# Shaping a minibinder against a Cellulosimicrobium DUF6318 protein

Our starting design was a helical minibinder of 81 residues, lying with its first helix across a DUF6318 domain-containing protein from Cellulosimicrobium. Every structure and binding outcome here was computed, and none was measured by experiment.

The target: MERDDAEGAAAAAEYFLELYPYVMATGDTADWEAMSHSQCDTCSDFLEQARTISLRDDVFSGGTVAATVDEPGRYVRDEATGLQPLDLTFEQEPISIVDRDGAEVFSTSMESDTRRVEMGTLDGEWIVVTIGEIPS

The starting binder: NFYSFLDAALQYFLLRLFRDFKKNEGSDDKDFQFFRRIYEELAKKNGGDDKAVAEEFIEMFKKNPKLKREFMRLVRKVLRQ

This is the structural model for those sequences.
């Protein structure tokens, strides 16, 4: 773990999301597996998507993610859980997934949004515990 | 029609499975037939617009996490061949 404060947690969260197009395009899930808490449903869905794309020989393209946590130091670790909450803003370029015959399976438009990420640690490394909506 | 980043995996799985539902390939699997029947009703409602149908499924999953778990069970059985 390069940094054990909110800045380090933010950098890890940003990295995790910015890996999305790489993992989906290549099927190389090792870093995501290492950074995903076993109870993170969104992480599990992402891993299952990457594995399915690879297994079925679908072709993923686009989907570049730019992720930012503004002023990470303003976020306070939750004393009860030990988790570091962060609000992460991202922009994602359109995704295209086609099957091995070139037929479209899935595509998107540009997306921009903000999500609540809860970061924990495992063996001295930051991991993603939840990705969800901002509490109202 | 914007999608949420959190829903991208579900949208992909739904659109993949809709292709199997349209073929009506004879799975004896109860989960398959349950979701296929829902797909058929929503497809009629939405004029065959599969992206709109996928959005309706995702809203159902948000309201019913048990239904999402059953759907993911089907994903693993069908798309892991």
């Amino acid at each position: 773990m390069e940094r054990d404060d909110a800045e380090g947690a933010a950098a890890a969260a940003e990295y995790f999301l910015e890996l999305y197009p790489y993992v989906m395009a290549t099927g190389d899930t090792a870093d995501w597996e290492a950074m995903s808490h076993s109870q993170c449903d969104t992480c599990s869905d992402f891993l299952e998507q990457a594995r399915t794309i690879s297994l079925r020989d679908d072709v993923f393209s686009g989907g570049t993610v730019a992720a930012t946590v503004d002023e990470p130091g303003r976020y306070v670790r939750d004393e009860a859980t030990g988790l570091q909450p962060l609000d992460l803003t991202f922009e994602q370029e359109p995704i295209s997934i086609v099957d091995r015959d070139g037929a479209e399976v899935f595509s998107t438009s540009m997306e921009s949004d903000t999500r609540r990420v809860e970061m924990g640690t495992l063996d001295g490394e930051w991991i993603v515990v939840t990705i969800g909506e901002i509490p109202s | 029609n914007f999608y949420s980043f959190l829903d991208a995996a579900l949208q992909y799985f739904l659109l993949r499975l809709f292709r199997d539902f349209k073929k009506n390939e004879g799975s004896d699997d109860k989960d398959f037939q349950f979701f296929r029947r829902i797909y058929e009703e929503l497809a009629k409602k939405n004029g065959g617009d599969d992206k709109a149908v996928a959005e309706e499924f995702i809203e159902m999953f948000k309201k019913n996490p048990k239904l999402k778990r059953e759907f993911m069970r089907l994903v693993r059985k069908v798309l892991r061949q």

Let's walk along that helix. Binder F5 sat among target L17, Y20, F46 and F90. Binder Y12 nestled against target I53, I97, V105 and F106 and hydrogen-bonded to D58, while binder R16 and R19 paired with target D58 and D99. From the side, helix 4 and the tail met the target helix running from D45 to R56.

A script chose the changes, and each mutant was compared with its parent, the best design up to that point.

## 1. F13Y and K51E

The mutant carrying F13Y and K51E was a far poorer predicted binder. On helix 1, tyrosine lost the phenylalanine's contact with target E48. On helix 3, glutamate gave up a salt bridge to target E104 and a hydrogen bond to S107. An acid near E104 plausibly hurt, though either change could have been responsible.

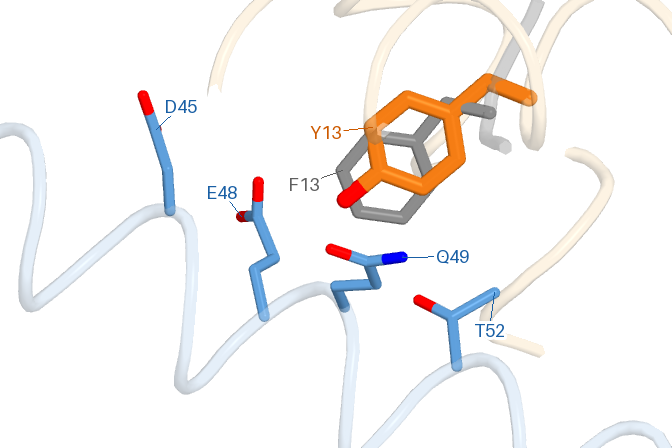
F13Y beside target D45, E48, Q49 and T52, with the old side chain gray, the new one orange and target residues blue. In every panel, a dashed line is a polar contact in that particular model; the text follows the consensus of the predictions, so the two can differ.

## 2. L10Y and Y12F

Pairing L10Y with Y12F also gave a much poorer predicted binder. Phenylalanine kept the ring contacts at position 12 but, lacking a hydroxyl, lost the hydrogen bond to target D58, which suggests that bond mattered. Meanwhile, binder Y10 formed a new hydrogen bond to target D45, and binder K68 lost its salt bridge to the same acid.

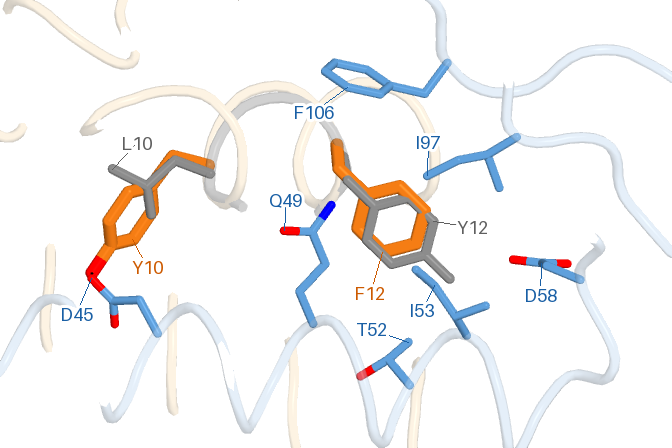
Y12F and L10Y among target residues including D45, D58 and F106.

## 3. F5G and K51Y

With F5G and K51Y, predicted binding was about level, and the parent stayed. Glycine abandoned the largely hydrophobic cluster around target Y20, F46 and F90. Binder Y51 traded the lysine's salt bridge for contact with target F106 and a hydrogen bond to the S107 backbone. Either F5 contributed less than its snug fit implied, or the tyrosine compensated.

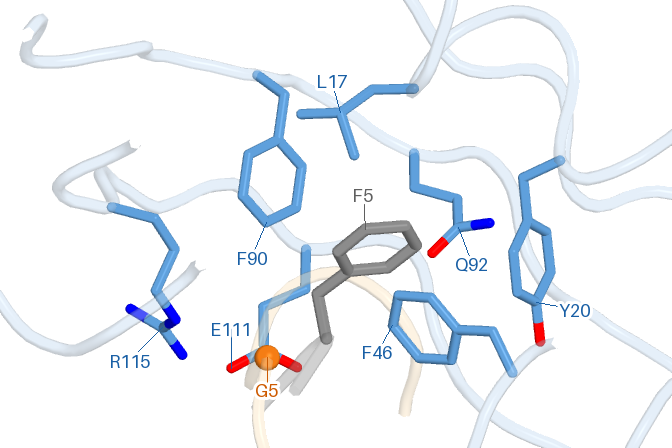
F5G with target residues including L17, Y20, F46 and F90.

## 4. A9E and F13Y

A9E and F13Y together made a far poorer predicted binder. Binder A9 had rested against target D45 and Q49. Glutamate found a hydrogen bond to target Y20 but brought bulk and negative charge near D45, which lost its salt bridge to binder K68. Binder Y13, despite bonding to the backbone of target Q49, may have shared the blame.

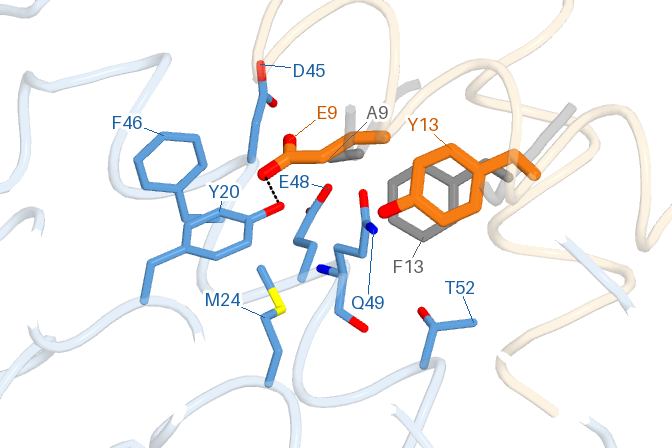
F13Y and A9E near target Y20, D45, E48 and Q49.

## 5. K62R and R76F

Next came K62R and R76F, an equally good predicted binder that did not replace the parent. Position 62, on helix 3, made no lasting target contact with either side chain. On helix 4, phenylalanine leaned on target E48, which arginine had only grazed. An aromatic ring presumably had little to offer an acid.

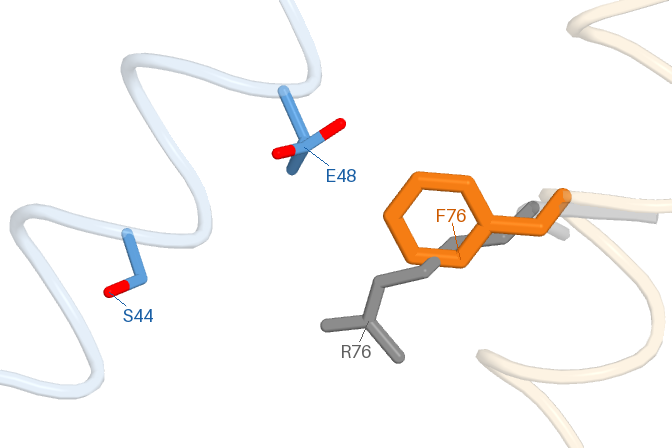
R76F beside target S44 and E48.

## 6. L6Y and Y12V

Combining L6Y and Y12V produced a much poorer predicted binder. It could not be placed reliably on the target, so we have no new contacts to read. In the parent, binder L6 had touched target R115, I131 and G132. Valine lacks the ring and hydroxyl that binder Y12 had used, a likely cost, though extra bulk at position 6 may also have mattered.

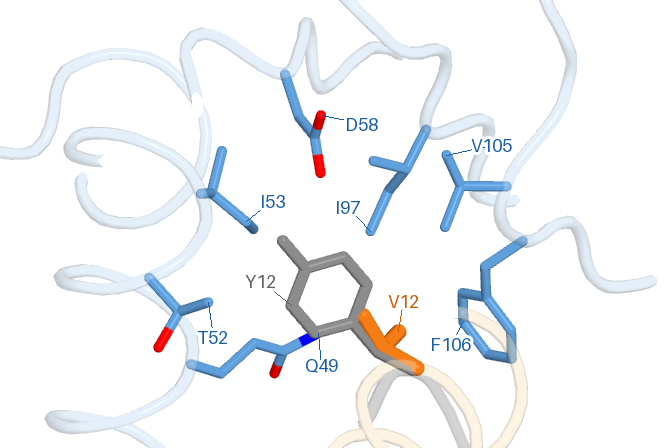
Y12V, overlaid on the parent's pose, with target residues including I53, D58, I97 and F106.

## 7. R19A and M72L

The R19A and M72L mutant was a poorer predicted binder. Alanine removed the salt bridge from helix 1 to target D99. On helix 4, methionine had only brushed target D45 and E48, and leucine still brushed D45. The lost charge pair seemed the likelier cause.

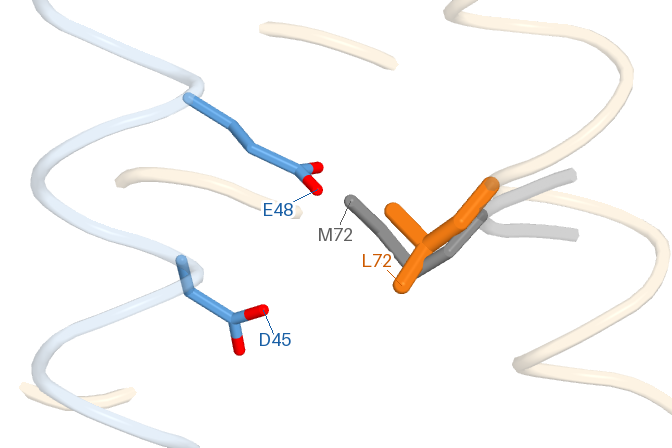
M72L beside target D45 and E48.

## 8. L6P and R19I

L6P with R19I likewise yielded a poorer predicted binder. Proline kept contact with target R115 but exchanged I131 and G132 for F90. Isoleucine reached target V105 at the expense of the D99 salt bridge. Hydrophobic contact may have been an inadequate substitute for charge, although proline's rigid backbone complicated that reading.

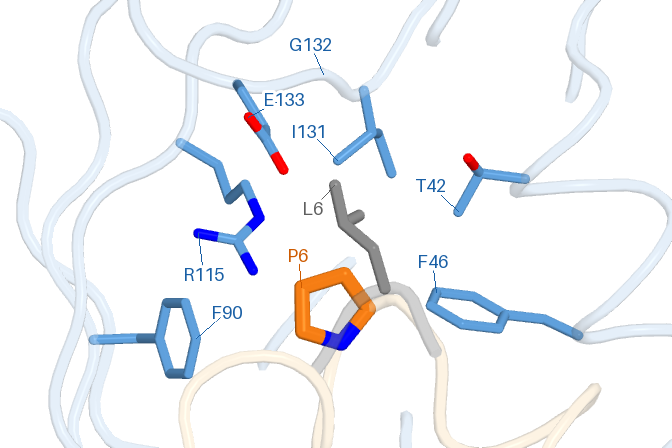
L6P among target residues including F90, R115, I131 and G132.

## 9. A9I and M72N

After A9I and M72N, the design was a far poorer predicted binder. Isoleucine retained target D45 and Q49 and added F46, while asparagine lost only glancing contacts. The contacts alone did not explain so large a drop. Perhaps a branched side chain fitted badly where helix 1 ran close to the target.

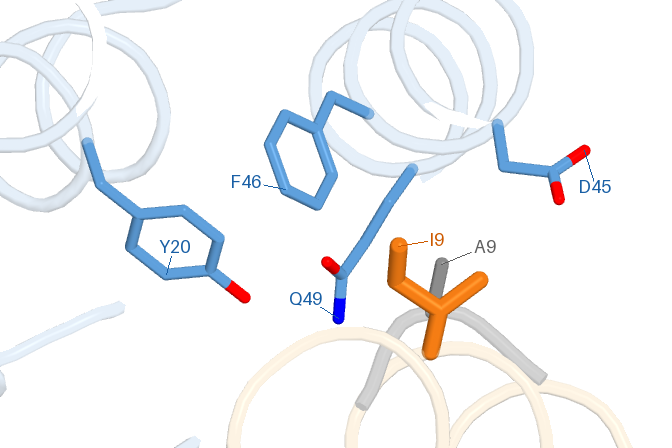
A9I facing target Y20, D45, F46 and Q49.

## 10. F5A and R19N

F5A plus R19N gave a poorer predicted binder. Alanine held on to only target F90 from the phenylalanine's old neighbours, and asparagine lost the bridge to target D99. Since glycine at position 5 had been tolerated alongside K51Y, suspicion fell more on position 19, though neither change was tested alone.

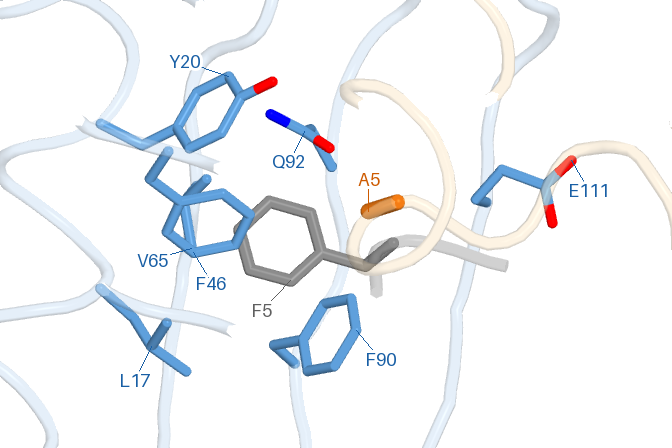
F5A with target residues including L17, Y20, F46 and F90.

## 11. A8Q and R80Q

The mutant with A8Q and R80Q was a better predicted binder and became the parent. On helix 1, Q8 kept alanine's contact with target F106 and added hydrogen bonds to target Y20 and Q92. In the tail, Q80 replaced a salt bridge to target E48 with hydrogen bonds to E48 and T52, and lay against T52 and L55. Glutamine both donates and accepts hydrogen bonds, which may have suited either site.

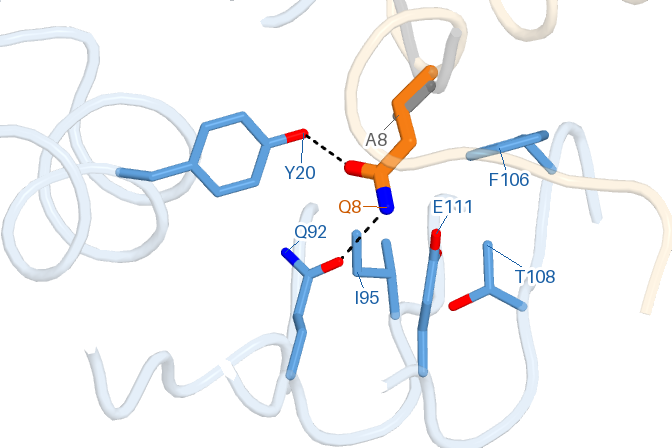
A8Q near target Y20, Q92, I95 and F106.

## 12. Q8A and F13L

Q8A and F13L left predicted binding essentially unchanged, and neither was kept. Alanine surrendered the hydrogen bonds to target Y20 and Q92, while leucine held target E48 and T52 but lost Q49. This hinted that binder Q8 was dispensable, although leucine or new contacts elsewhere, such as binder L6 with target F46, could have masked a loss.

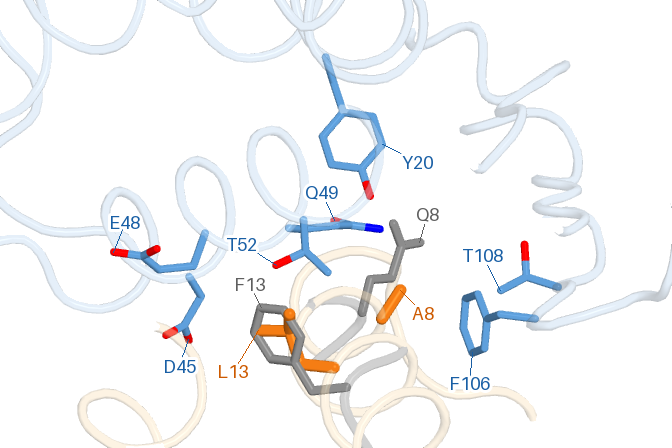
Q8A and F13L with target residues including Y20, E48, Q49, T52 and F106.

## 13. L15D and R16K

Introducing L15D and R16K made a poorer predicted binder. Aspartate still touched target F106, but set a charge against a ring that leucine had covered. Lysine preserved the salt bridge to target D58, remained near the positive R56 and lost V105. Both changes plausibly loosened helix 1 from this hydrophobic patch.

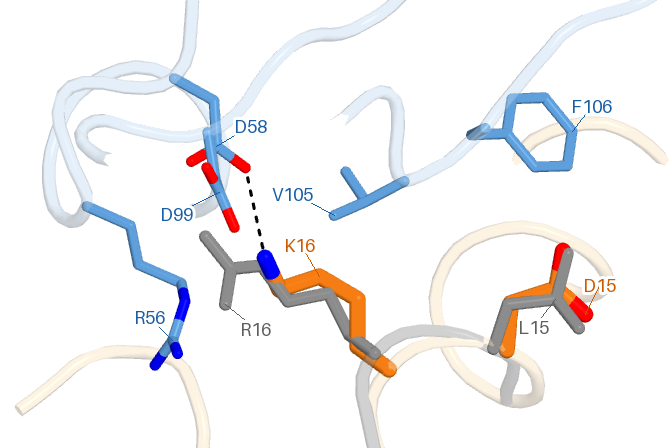
R16K and L15D beside target R56, D58, D99, V105 and F106.

## 14. K68Q and L79I

On helix 4, K68Q and L79I resulted in a poorer predicted binder. Neutral glutamine merely skimmed target D45, where lysine had formed a salt bridge. Isoleucine kept target T52 but shifted from R56 to L55, which binder Q80 no longer reached. The missing charge, the rearranged packing or both could account for the decline.

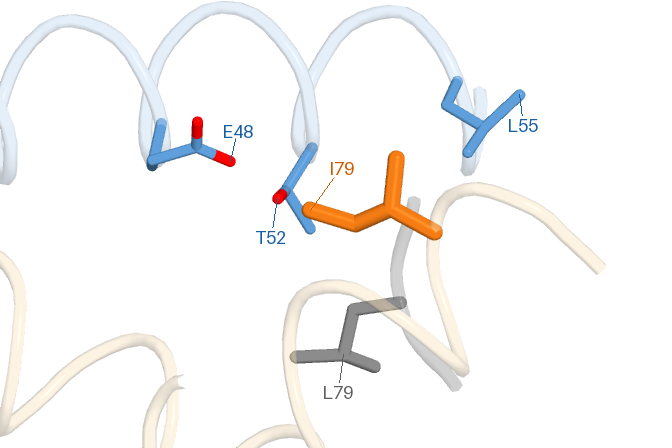
L79I with target E48, T52 and L55, the parent overlaid on the mutant's pose.

## 15. A9P and K77R

With A9P and K77R, we got a far poorer predicted binder. Position 77 on helix 4 had no persistent target contact before or after. Proline kept target F46 and Q49 and swapped D45 for M24, but it cannot donate the backbone hydrogen bond a helix relies on. Distortion of helix 1 was a reasonable explanation.

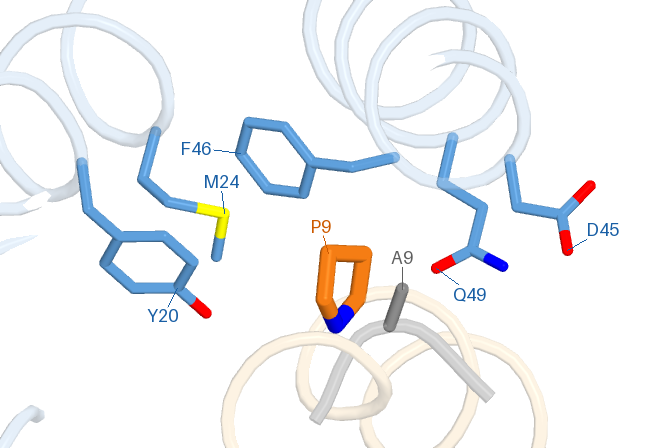
A9P among target Y20, M24, D45, F46 and Q49.

## 16. Q8Y and R16H

Q8Y and R16H produced a better predicted binder, and both were carried forward. Tyrosine gave up glutamine's hydrogen bonds and spread across target I95, F106 and T108. Histidine hydrogen-bonded to target R56 and D58 while keeping contact with V105. Being mostly neutral, it probably eased the repulsion arginine had faced from target R56. Broader packing, relief of that repulsion or both may have helped.

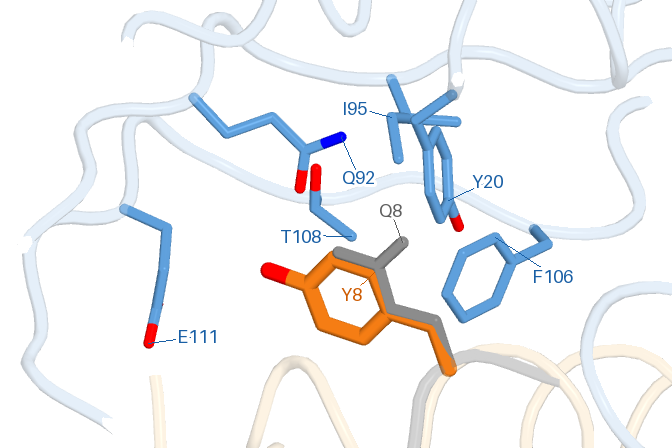
Q8Y with target residues including I95, F106 and T108.

## 17. Y8Q and A9G

The Y8Q and A9G mutant was a poorer predicted binder, so the parent stood. Glutamine recovered its hydrogen bonds to target Y20 and Q92 but lost I95 and T108. Glycine made a backbone hydrogen bond to target Q49 in place of alanine's packing against D45 and Q49. Reduced packing and a more flexible helix were both plausible costs.

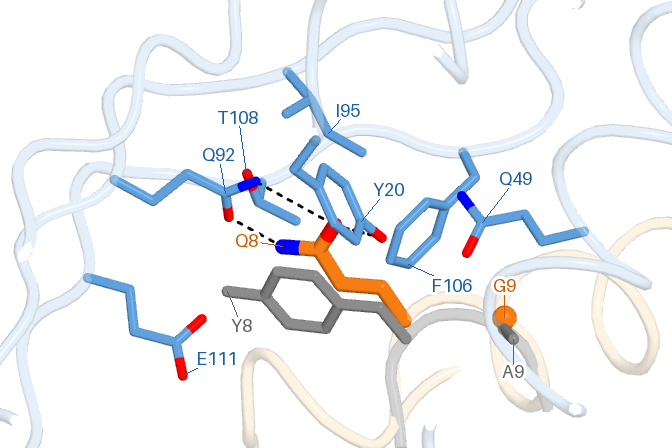
Y8Q and A9G near target Y20, Q49, Q92, I95 and F106.

## The final design and what this target wants

The best design was mutant 16, a far better predicted binder than the start, with a confidently modelled interface. Its net changes were A8Y, R16H and R80Q.

The final binder: NFYSFLDYALQYFLLHLFRDFKKNEGSDDKDFQFFRRIYEELAKKNGGDDKAVAEEFIEMFKKNPKLKREFMRLVRKVLQQ

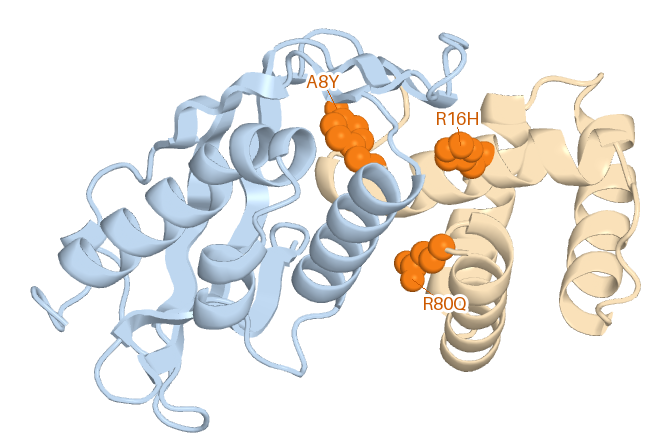
The final complex, with the target pale blue, the binder pale orange and side chains that differ from the start as orange spheres.

So what should we take away? Changes always came in pairs, so lessons about single positions remain inferences. The predictions favored an interface carried by binder helix 1, with Y12 supplying a ring for the hydrophobic patch and a hydroxyl for target D58. Around it, they favored tyrosine at position 8 against target I95 and F106, alanine at 9, histidine at 16 between target R56 and D58, and arginine at 19 for target D99. Further support came from binder K68 pairing with target D45, binder L79 against target R56, and binder Q80 bonding to target E48 and T52. Binder F5 and L6 supplied hydrophobic contact, though F5 was replaceable in one pairing.

The predictions disfavored mutants that replaced binder Y12 or R19, or put anything larger, charged or helix-breaking at position 9. Tyrosine at 13, where leucine seemed tolerable, and acids at 15 or 51 also accompanied losses. Overall, the modelled target preferred a close-fitting helix, with aromatic rings on its hydrophobic patch and positive or hydrogen-bonding partners for its acids.